# Fitting a minibinder to a gamma-glutamylcyclotransferase family protein

How does a small protein hold a surface where greasy side chains lie among charged and polar ones? Burying methionine, valine and leucine is favorable, but nearby arginines, a glutamine and a histidine give up water when covered and may need new partners. This is the problem posed by a site on a gamma-glutamylcyclotransferase family protein from Planctomycetaceae.

Target sequence: MNVQPTSVFVYGTLMRGDCRHRVLAGQAFLGEARTVSRYRMFDIGSYPGLVESDDGLRIEGEVYRVDKDCLRMLDQVEGVDHGLYARRRIHLEAPFATQPVEGYLYLRSTQGLKDCGKRWHGASRSETWAGGPPPAPPATM

Starting binder, a 76-residue minibinder: KISLVKLKIKGEKAKELEEKFKDKMAINIIPLEDGEGEFQLILDKPEKKDLLKEIMKYLEDEESKKKLEKFFEENQ

Structure prediction before any mutation:
């Protein structure tokens, strides 16, 4: 078995400062990234879902290099075995355009869901952070 | 160092637990068929044992309690 490290694009609750980021603890942050304009992102409830779309947007996110154990954990958190997400190649703009990067595509229906635009802003989390310093403008998730 | 403890909980109870504990620990819910959910506790350190004991009080299912107790024993 080839045990190469995997680069993963995250665009929602796994990003820095968001509620599930600890799953990536100890993994290498490679940088901020943006997809090619072939994706759309929908609000599933407390987390976003990315789908392929011919009329897509450039989705903003982050790339991490993760070891095999972290990748197994990510698959469980994303409910891959329950058909919630599938891990697939994600096409990114530079600087990650020529590197194999995977990410999680949402597998269930997006009919009736709100489009999140280009960036997940975690609106439901901002309502529970009233005790901390004021959040920066919603450019990060 | 990150451990994942999976509990099967009815959707209303899972939402109640998420609301109460989301600011105290990382929690994930995978929707399953028939209105059930897989409640996942994302645990990073043993110092969270007091929170695990509080979550135990919200579990009505003996199987879920046994899973959490076993995790507690195995992680001292």
């Amino acid at each position: 078995m080839n045990v190469q490290p995997t680069s993963v694009f995250v665009y929602g609750t796994l990003m820095r400062g968001d509620c599930r980021h600890r799953v990536l603890a100890g993994q290498a942050f490679l940088g901020e990234a943006r997809t090619v304009s072939r994706y759309r992102m929908f609000d599933i409830g407390s987390y976003p879902g990315l789908v392929e779309s011919d009329d897509g947007l450039r989705i903003e996110g982050e790339v991490y290099r993760v070891d095999k154990d972290c990748l197994r954990m990510l698959d469980q958190v994303e409910g891959v075995d329950h058909g919630l997400y599938a891990r697939r190649r994600i096409h990114l703009e530079a600087p990650f355009a020529t590197q194999p990067v995977e990410g999680y595509l949402y597998l269930r229906s997006t009919q009736g869901l709100k489009d999140c635009g280009k960036r997940w802003h975690g609106a439901s989390r901002s309502e529970t952070w009233a005790g901390g310093p004021p959040p920066a403008p919603p450019a990060t998730m | 160092k990150i451990s994942l403890v999976k509990l099967k909980i009815k959707g209303e109870k899972a939402k109640e637990l998420e609301e109460k504990f989301k600011d105290k620990m990382a929690i994930n819910i995978i929707p399953l068929e028939d209105g059930e959910g897989e409640f996942q506790l994302i645990l990073d350190k043993p110092e969270k044992k007091d929170l695990l004991k509080e979550i135990m009080k919200y579990l009505e299912d003996e199987e879920s309690k046994k899973k959490l107790e076993k995790f507690f024993e195995e992680n001292q």

All structures and binding changes here are computational predictions, and none is confirmed by measurement.

The binder lays three strands against the target's helical residues R22, V23, M73, Q76 and V77 and its loop residues R20, G79, H82, L84 and R108. Mutations always refer to the binder. Each mutant is made from, and compared with, the current lead, which at first is the starting design.

## Strand 2 and its neighbors

Does E18→M/A26→Y/N28→R render the binder less effective at binding the target? Yes, it is predicted to be less effective. No reliable bound structure emerges. In the lead, strand 2's N28 hydrogen-bonds to the target's R20 and V77 backbone, A26 rests on the target's R22, and helix 1's E18 only grazes R20. Placing an arginine beside that arginine while removing a nearby acid may cause repulsion, though the bulky tyrosine could also matter.

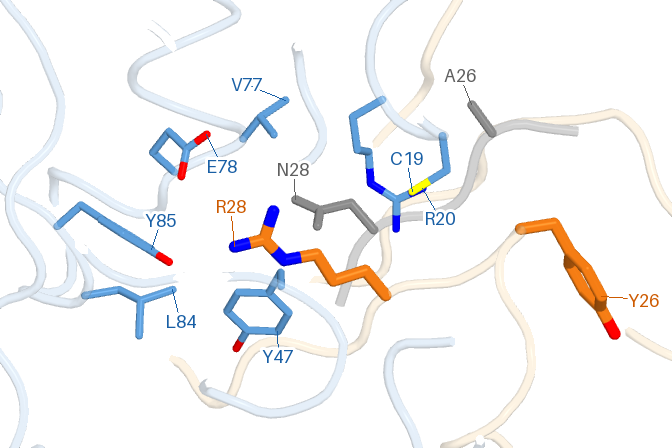
N28→R and A26→Y near the target's R20, V77 and E78, with old side chains in gray, new ones in orange and target residues in blue. The close-ups each come from a single predicted structure, whose polar contacts are dashed; the text counts only contacts that most of the models share.

Is I30→V/L32→V tolerated without loss of affinity? No, predicted affinity falls, and the binder's placement becomes uncertain. On strand 2, I30 covers the target's G79, H82 and L84, while L32 also leans on H82. Valine is one carbon smaller than either and may not reach as well.

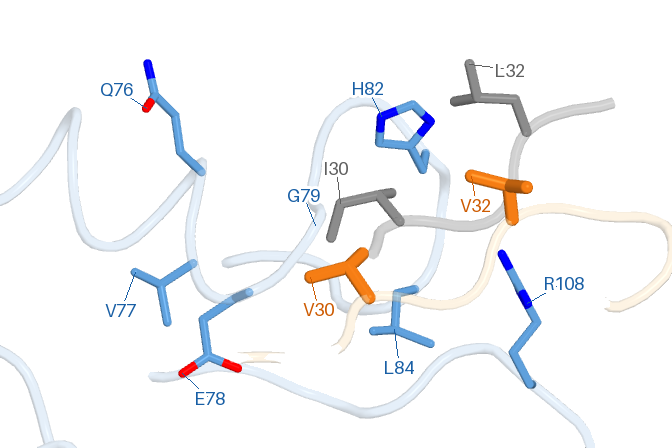
I30→V and L32→V beside the target's G79, H82 and L84.

Is the L4→M/A26→L mutant a stronger or weaker binder than the current lead? Much stronger, by prediction. Strand 1's M4 lies against the target's M73 and Q76, as leucine did. L26 keeps alanine's contact with the target's R22 and adds R20, although the binder's I42 loosens from R22 and V23. Leucine plausibly suits the hydrocarbon stems of the arginines, and flexible methionine may fit its patch better, but their contributions cannot be separated. This mutant becomes the lead.

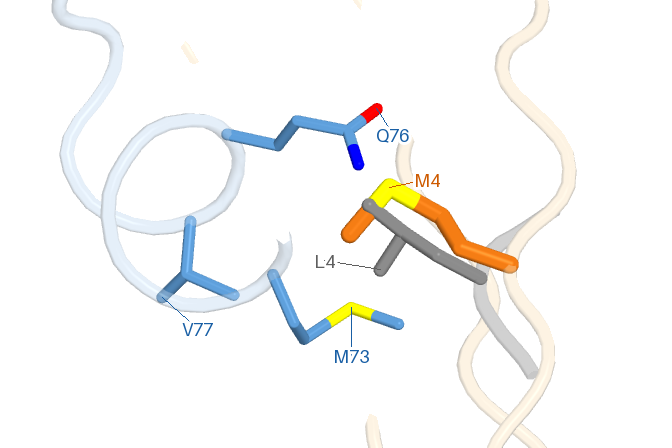
L4→M beside the target's M73, Q76 and V77.

## Contacts around the target's Q76 and H82

Is L32→Q/Q40→E likely to hurt the interaction? Yes, it likely hurts it badly. The modelled complex is no longer dependable. Strand 3's Q40 hydrogen-bonds to the backbone of the target's Q76, presumably donating to its carbonyl, which a charged glutamate cannot do. The other mutation makes the leucine against the target's H82 polar.

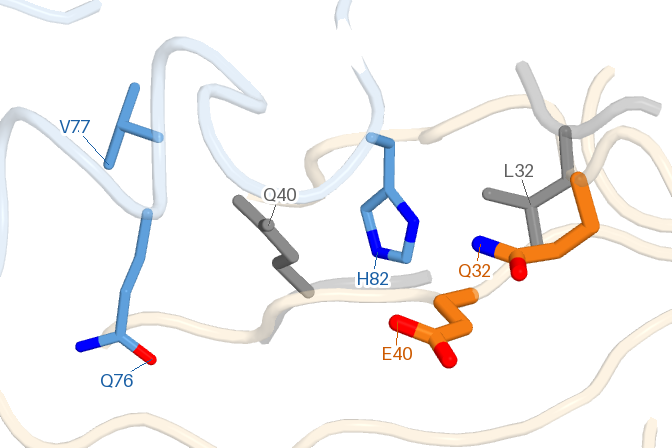
Q40→E and L32→Q near the target's Q76 and H82, with the mutant laid onto the earlier design's pose.

What does I27→F/E38→T/Q40→L do to affinity for the target? It lowers predicted affinity. Strand 3 loses both E38's hydrogen bond to the target's H82 and Q40's to the Q76 backbone, and the binder's K6 swaps Q76 for H82. There are gains: F27 makes a backbone hydrogen bond to the target's R20, which I27 only brushed, the binder's E33 pairs with R108, and its F39 meets H82. These apparently do not repay the lost polar contacts.

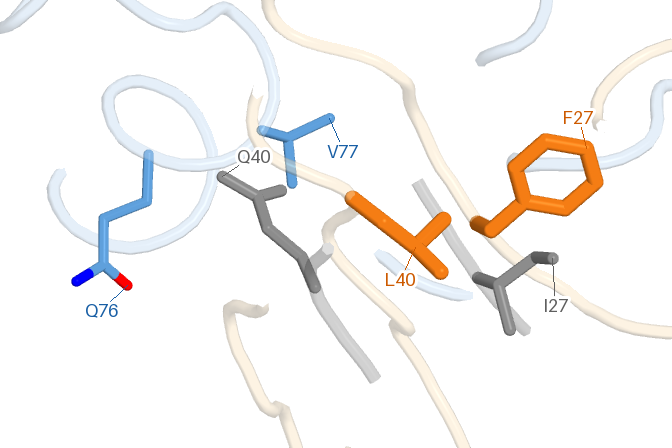
I27→F and Q40→L, shown with the target's Q76 and V77.

Is the K6→I/L26→I mutant a weaker or stronger partner for the target? Far weaker, the prediction suggests. It has no convincing docked position. Strand 1's K6 both lies along the target's Q76 and hydrogen-bonds to it, and isoleucine's side chain cannot form that bond. At 26, branching closer to the backbone may spoil the fit against the target's R20 and R22.

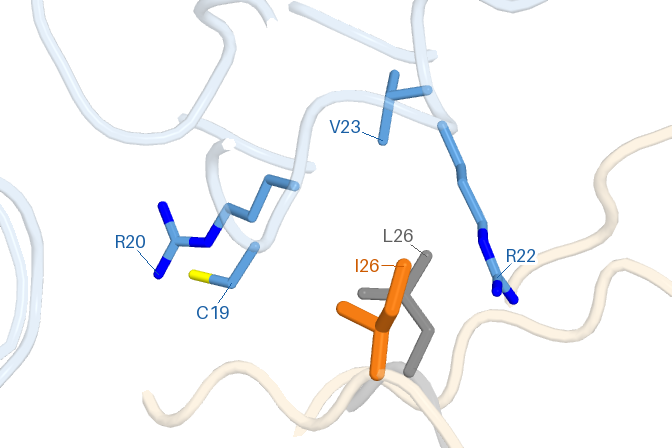
L26→I beside the target's R20, R22 and V23.

## Strands 1 and 3 and the adjoining loops

Does I2→F/M4→Y/P31→Y make the binder less effective? Yes, far less effective in the prediction. Its position cannot be established. In the lead, I2 in the N-terminal loop touches the target's V23 and M73, and M4 sits on M73 and Q76. Strand 2's P31 meets the target's L84 and bonds through its backbone to R108. Three aromatic rings may be too bulky for these places.

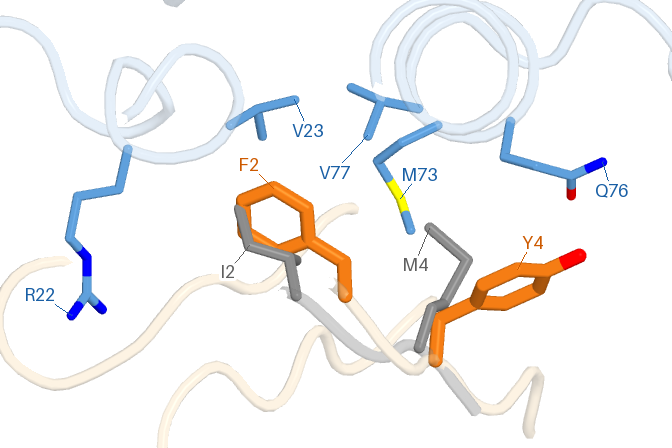
I2→F and M4→Y near the target's V23, M73 and Q76.

Is L43→T/D44→E tolerated without loss of affinity? No, computed affinity drops. Position 43 on strand 3 has no lasting target contact either way, but D44 in the following loop forms a salt bridge with the target's R22. E44 merely grazes the target's A25, and the binder shifts. The charge is unchanged, so reach may matter, or threonine may disturb the binder's own packing.

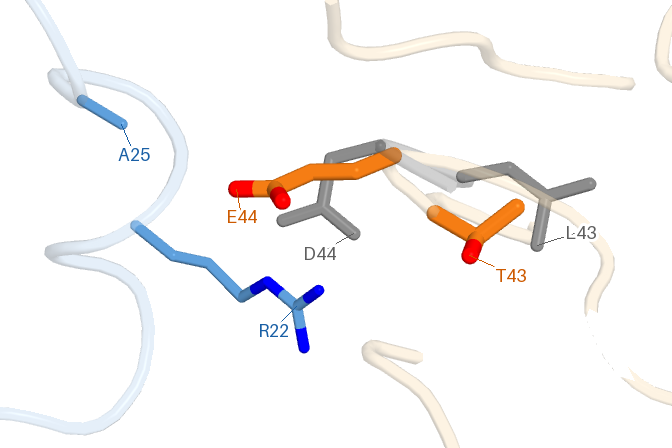
D44→E and L43→T near the target's R22 and A25, with the old binder laid onto the new pose.

Does M4→L/P31→N/Q40→Y bind more strongly or more weakly than the current lead? Much more weakly, as modelled. No trustworthy complex results. Leucine at 4 already contacted the target's M73 and Q76 in the starting design, so suspicion falls more on losing proline's rigidity beside the target's L84 and R108, or on replacing the glutamine that bonds to its Q76 backbone.

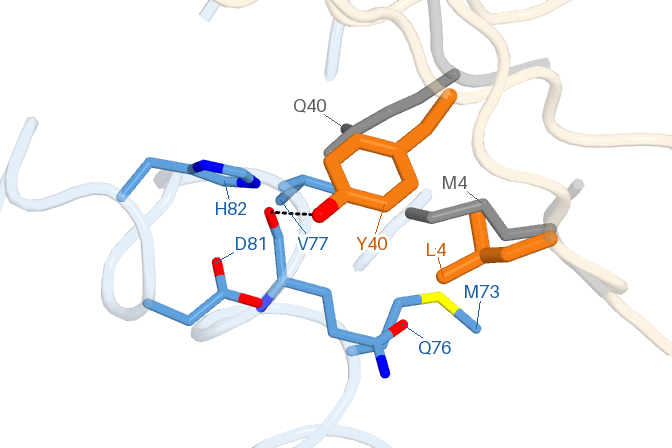
M4→L and Q40→Y near the target's M73, Q76 and H82.

Is M4→I/L26→R/D44→N likely to hurt the interaction? Yes, it is expected to hurt it severely. The binding arrangement is left unresolved. Arginine at 26 brings positive charge toward the target's R20 and R22, while asparagine at 44 removes the negative charge paired with R22. Electrostatics is a plausible cause, though the stiffer isoleucine by the target's M73 may contribute.

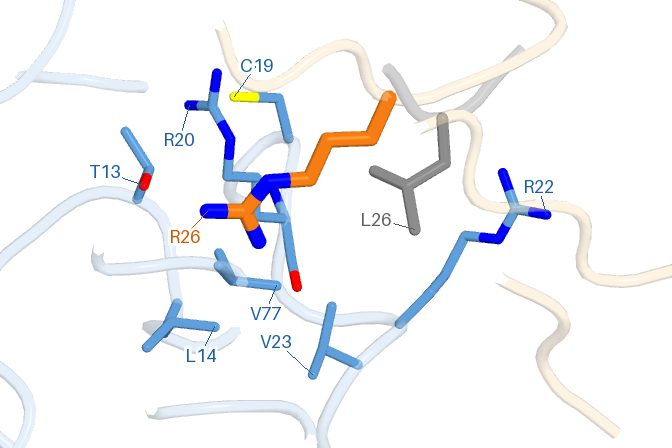
L26→R near the target's R20, R22 and V23, with the mutant laid onto the earlier design's pose.

What does K6→Y/E38→K do to affinity? It sharply lowers predicted affinity. With no credible bound structure, only the old contacts offer clues: K6 hydrogen-bonds to the target's Q76, and E38 to its H82. A rigid ring and a reversed charge probably cannot reproduce that pair of bonds.

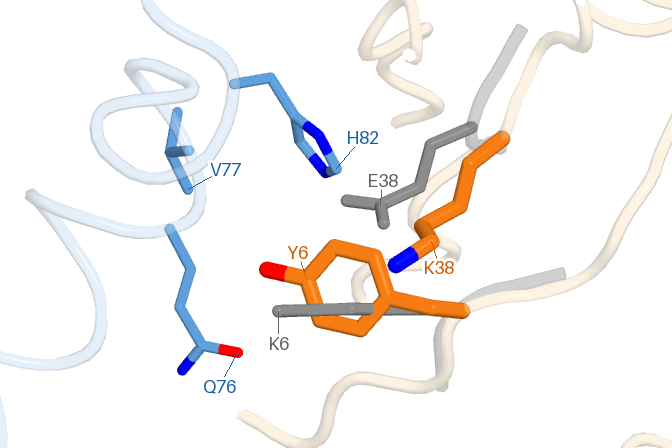
K6→Y and E38→K near the target's Q76 and H82, with the mutant laid onto the earlier design's pose.

Is I30→T/I42→P a weaker or stronger partner? Much weaker, it appears from the modelling. The binder finds no well-defined seat. Threonine offers less nonpolar surface than I30 to the target's G79, H82 and L84. I42 only skims the target's V23 and V77, but proline lacks a backbone NH and may disrupt strand 3 itself.

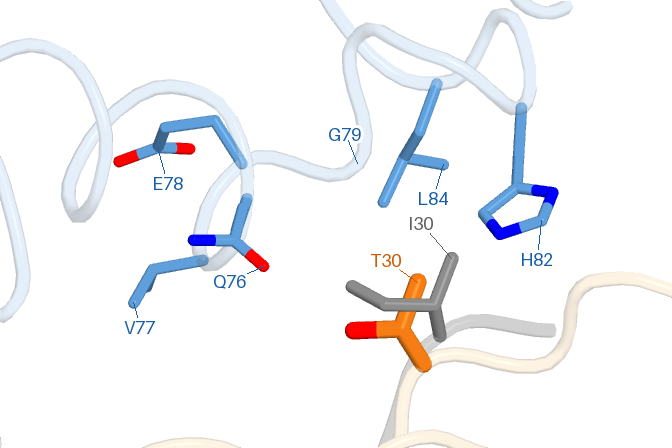
I30→T near the target's G79, H82 and L84, with the mutant laid onto the earlier design's pose.

Does M4→Y/L32→R render the binder less effective? Yes, it is predicted to be far less effective. The complex is again uncertain. Tyrosine may crowd the target's M73 and Q76 where methionine fits, and arginine puts a charge where leucine covers the target's H82. Either could be responsible.

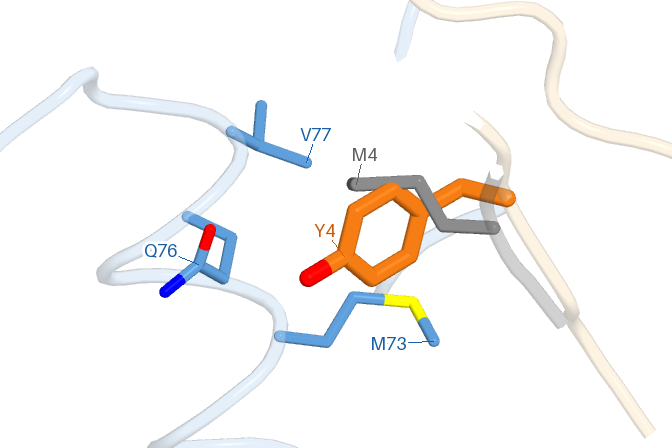
M4→Y beside the target's M73, Q76 and V77.

## The patch at the target's V23 and M73

Is I2→W/K6→H tolerated without loss of affinity? No, the predicted loss is large. No firm placement is found. Tryptophan is much larger than the isoleucine touching the target's V23 and M73, and histidine may be too short to copy lysine's bond to the target's Q76.

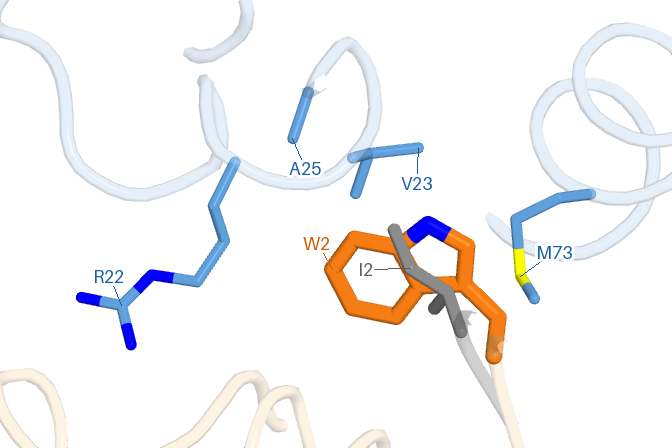
I2→W near the target's R22, V23 and M73.

Is I42→L/E47→P a stronger or weaker binder than the current lead? Stronger, according to the prediction. L42 keeps light contact with the target's V23 and V77 and now also brushes M73. Loop position 47 makes no sustained contact as either residue. Leucine may fit the nonpolar patch better, or proline may steady the loop, but the contacts do not settle it. Both mutations are carried forward.

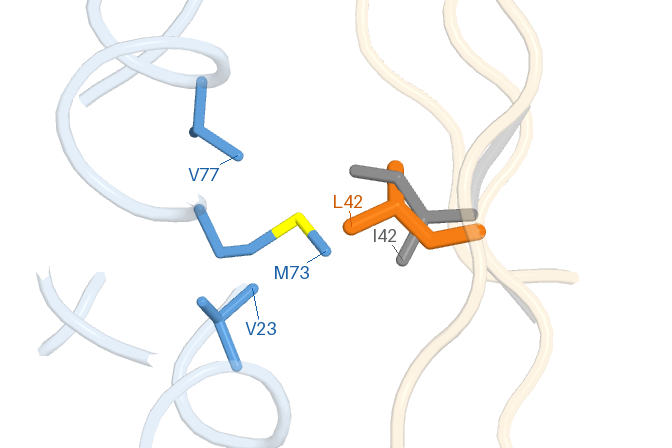
I42→L beside the target's V23, M73 and V77.

Is I2→L/G11→E/G37→A likely to hurt the interaction? No, it is predicted to help. L2 touches the target's V23 and M73 just as isoleucine did. Positions 11 in helix 1 and 37 in strand 3 stay clear of the target, and the binder's P31 loses its contact with L84. The contacts do not explain the gain, though replacing two glycines may stiffen the fold. This mutant is the new lead.

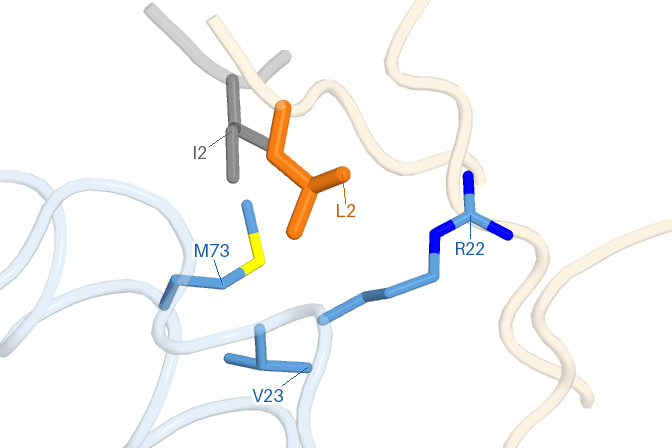
I2→L beside the target's R22, V23 and M73.

## Strand 2 and the loop before it

What does M25→Y/L26→Y/P31→Y do to affinity? It greatly lowers computed affinity. Y26 keeps leucine's contact with the target's R20 and adds V23 and W129, which Y25, at a previously noncontacting loop position, also grazes. Y31 retains the backbone bond to the target's R108 and meets P133 and P134, while the binder's E38 now presses on H82. However, the binder moves, suggesting that the rings find new contacts at the expense of the original fit.

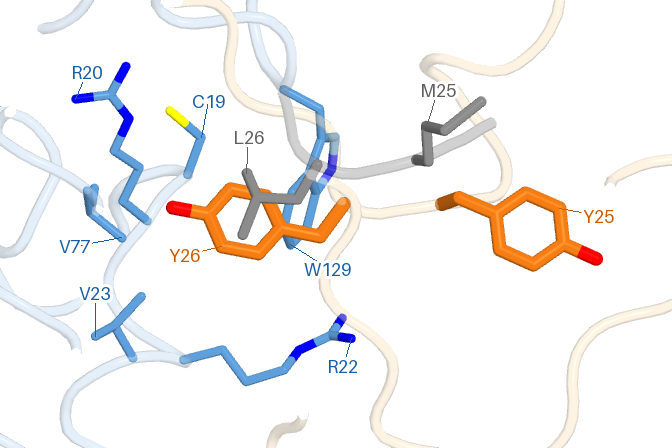
L26→Y and M25→Y near the target's R20, V23 and W129.

Is D23→K/L32→E/D44→H a weaker or stronger partner? Far weaker, the model indicates. E32 still lies against the target's H82 and even gains a hydrogen bond to it, while binder loop position 23 remains out of contact. H44 touches the target's R22 without aspartate's salt bridge, and the binder is displaced. Losing that charge pair is a plausible cause, although the mutations are not tested separately.

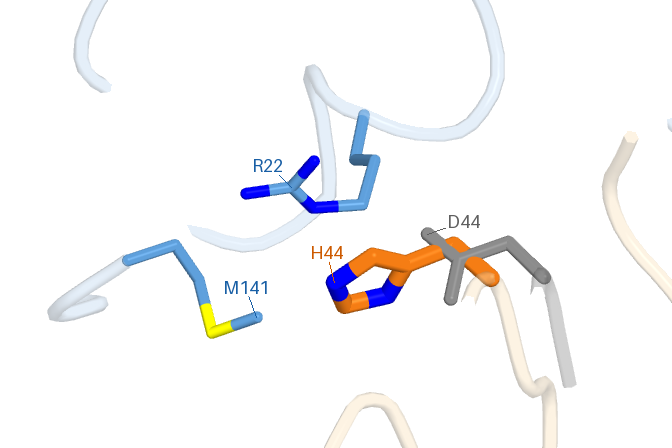
D44→H near the target's R22 and M141.

Does M25→L/P31→R make the binder less effective? Yes, less effective by prediction. Position 25 still has no stable target contact, and R31 preserves the backbone bond to the target's R108. The binder nevertheless shifts, with its E38 settling against the target's H82. Lost proline rigidity, or a positive charge near R108, may be to blame.

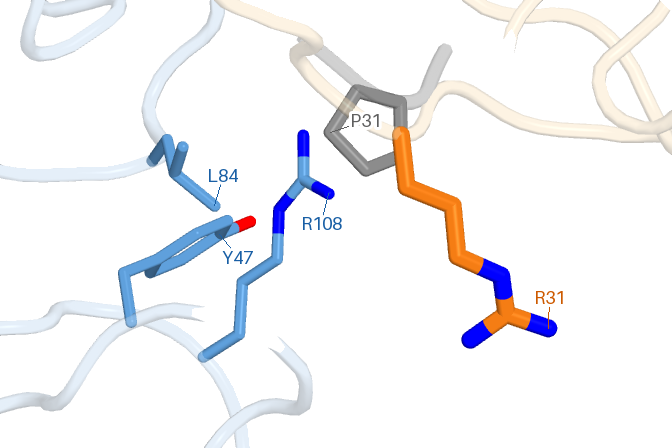
P31→R near the target's Y47, L84 and R108.

## The whole interface

The best design carries I2→L/L4→M/G11→E/A26→L/G37→A/I42→L/E47→P. It is predicted to bind far better than the starting design, and its interface is modelled with confidence.

Final sequence: KLSMVKLKIKEEKAKELEEKFKDKMLINIIPLEDGEAEFQLLLDKPPKKDLLKEIMKYLEDEESKKKLEKFFEENQ

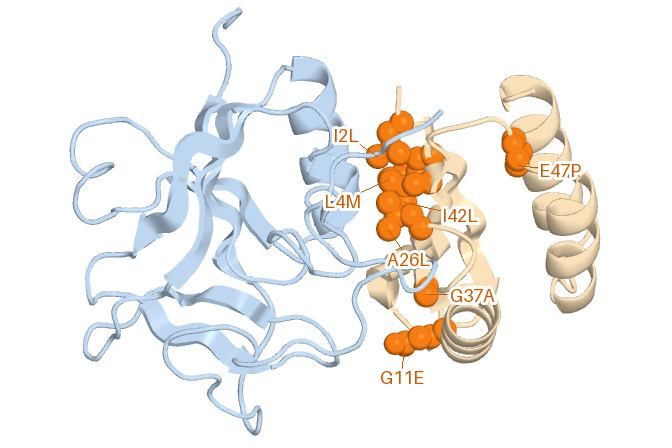
The final complex, with the target in pale blue, the binder in pale orange and side chains that differ from the start as orange spheres.

Because every mutant combines mutations, the preferences at single positions are inferences. The predictions favor medium-sized nonpolar side chains at the core of the interface: L2, M4 and L42 around the target's M73, L26 against its R20, I30 across its G79, H82 and L84, and L32 on H82.

They also favor keeping the surrounding polar partners. In the final model, the binder's acidic E18 and D44 form salt bridges with the target's R20 and R22. N28 hydrogen-bonds to the target's R20 and V77 backbone, K6 to its Q76, Q40 to the Q76 backbone, and E38 to its H82. The backbones of I27 and P31 bond to the target's R20 and R108, respectively, with proline the favored residue at 31.

The predictions argue against aromatic rings at binder positions 2, 4, 6, 26, 31 and 40, positive charge near the target's arginines, smaller or polar replacements at 30 and 32, and proline at 42. Above all, they favor modest changes in nonpolar shape that leave the hydrogen bonds and salt bridges in place.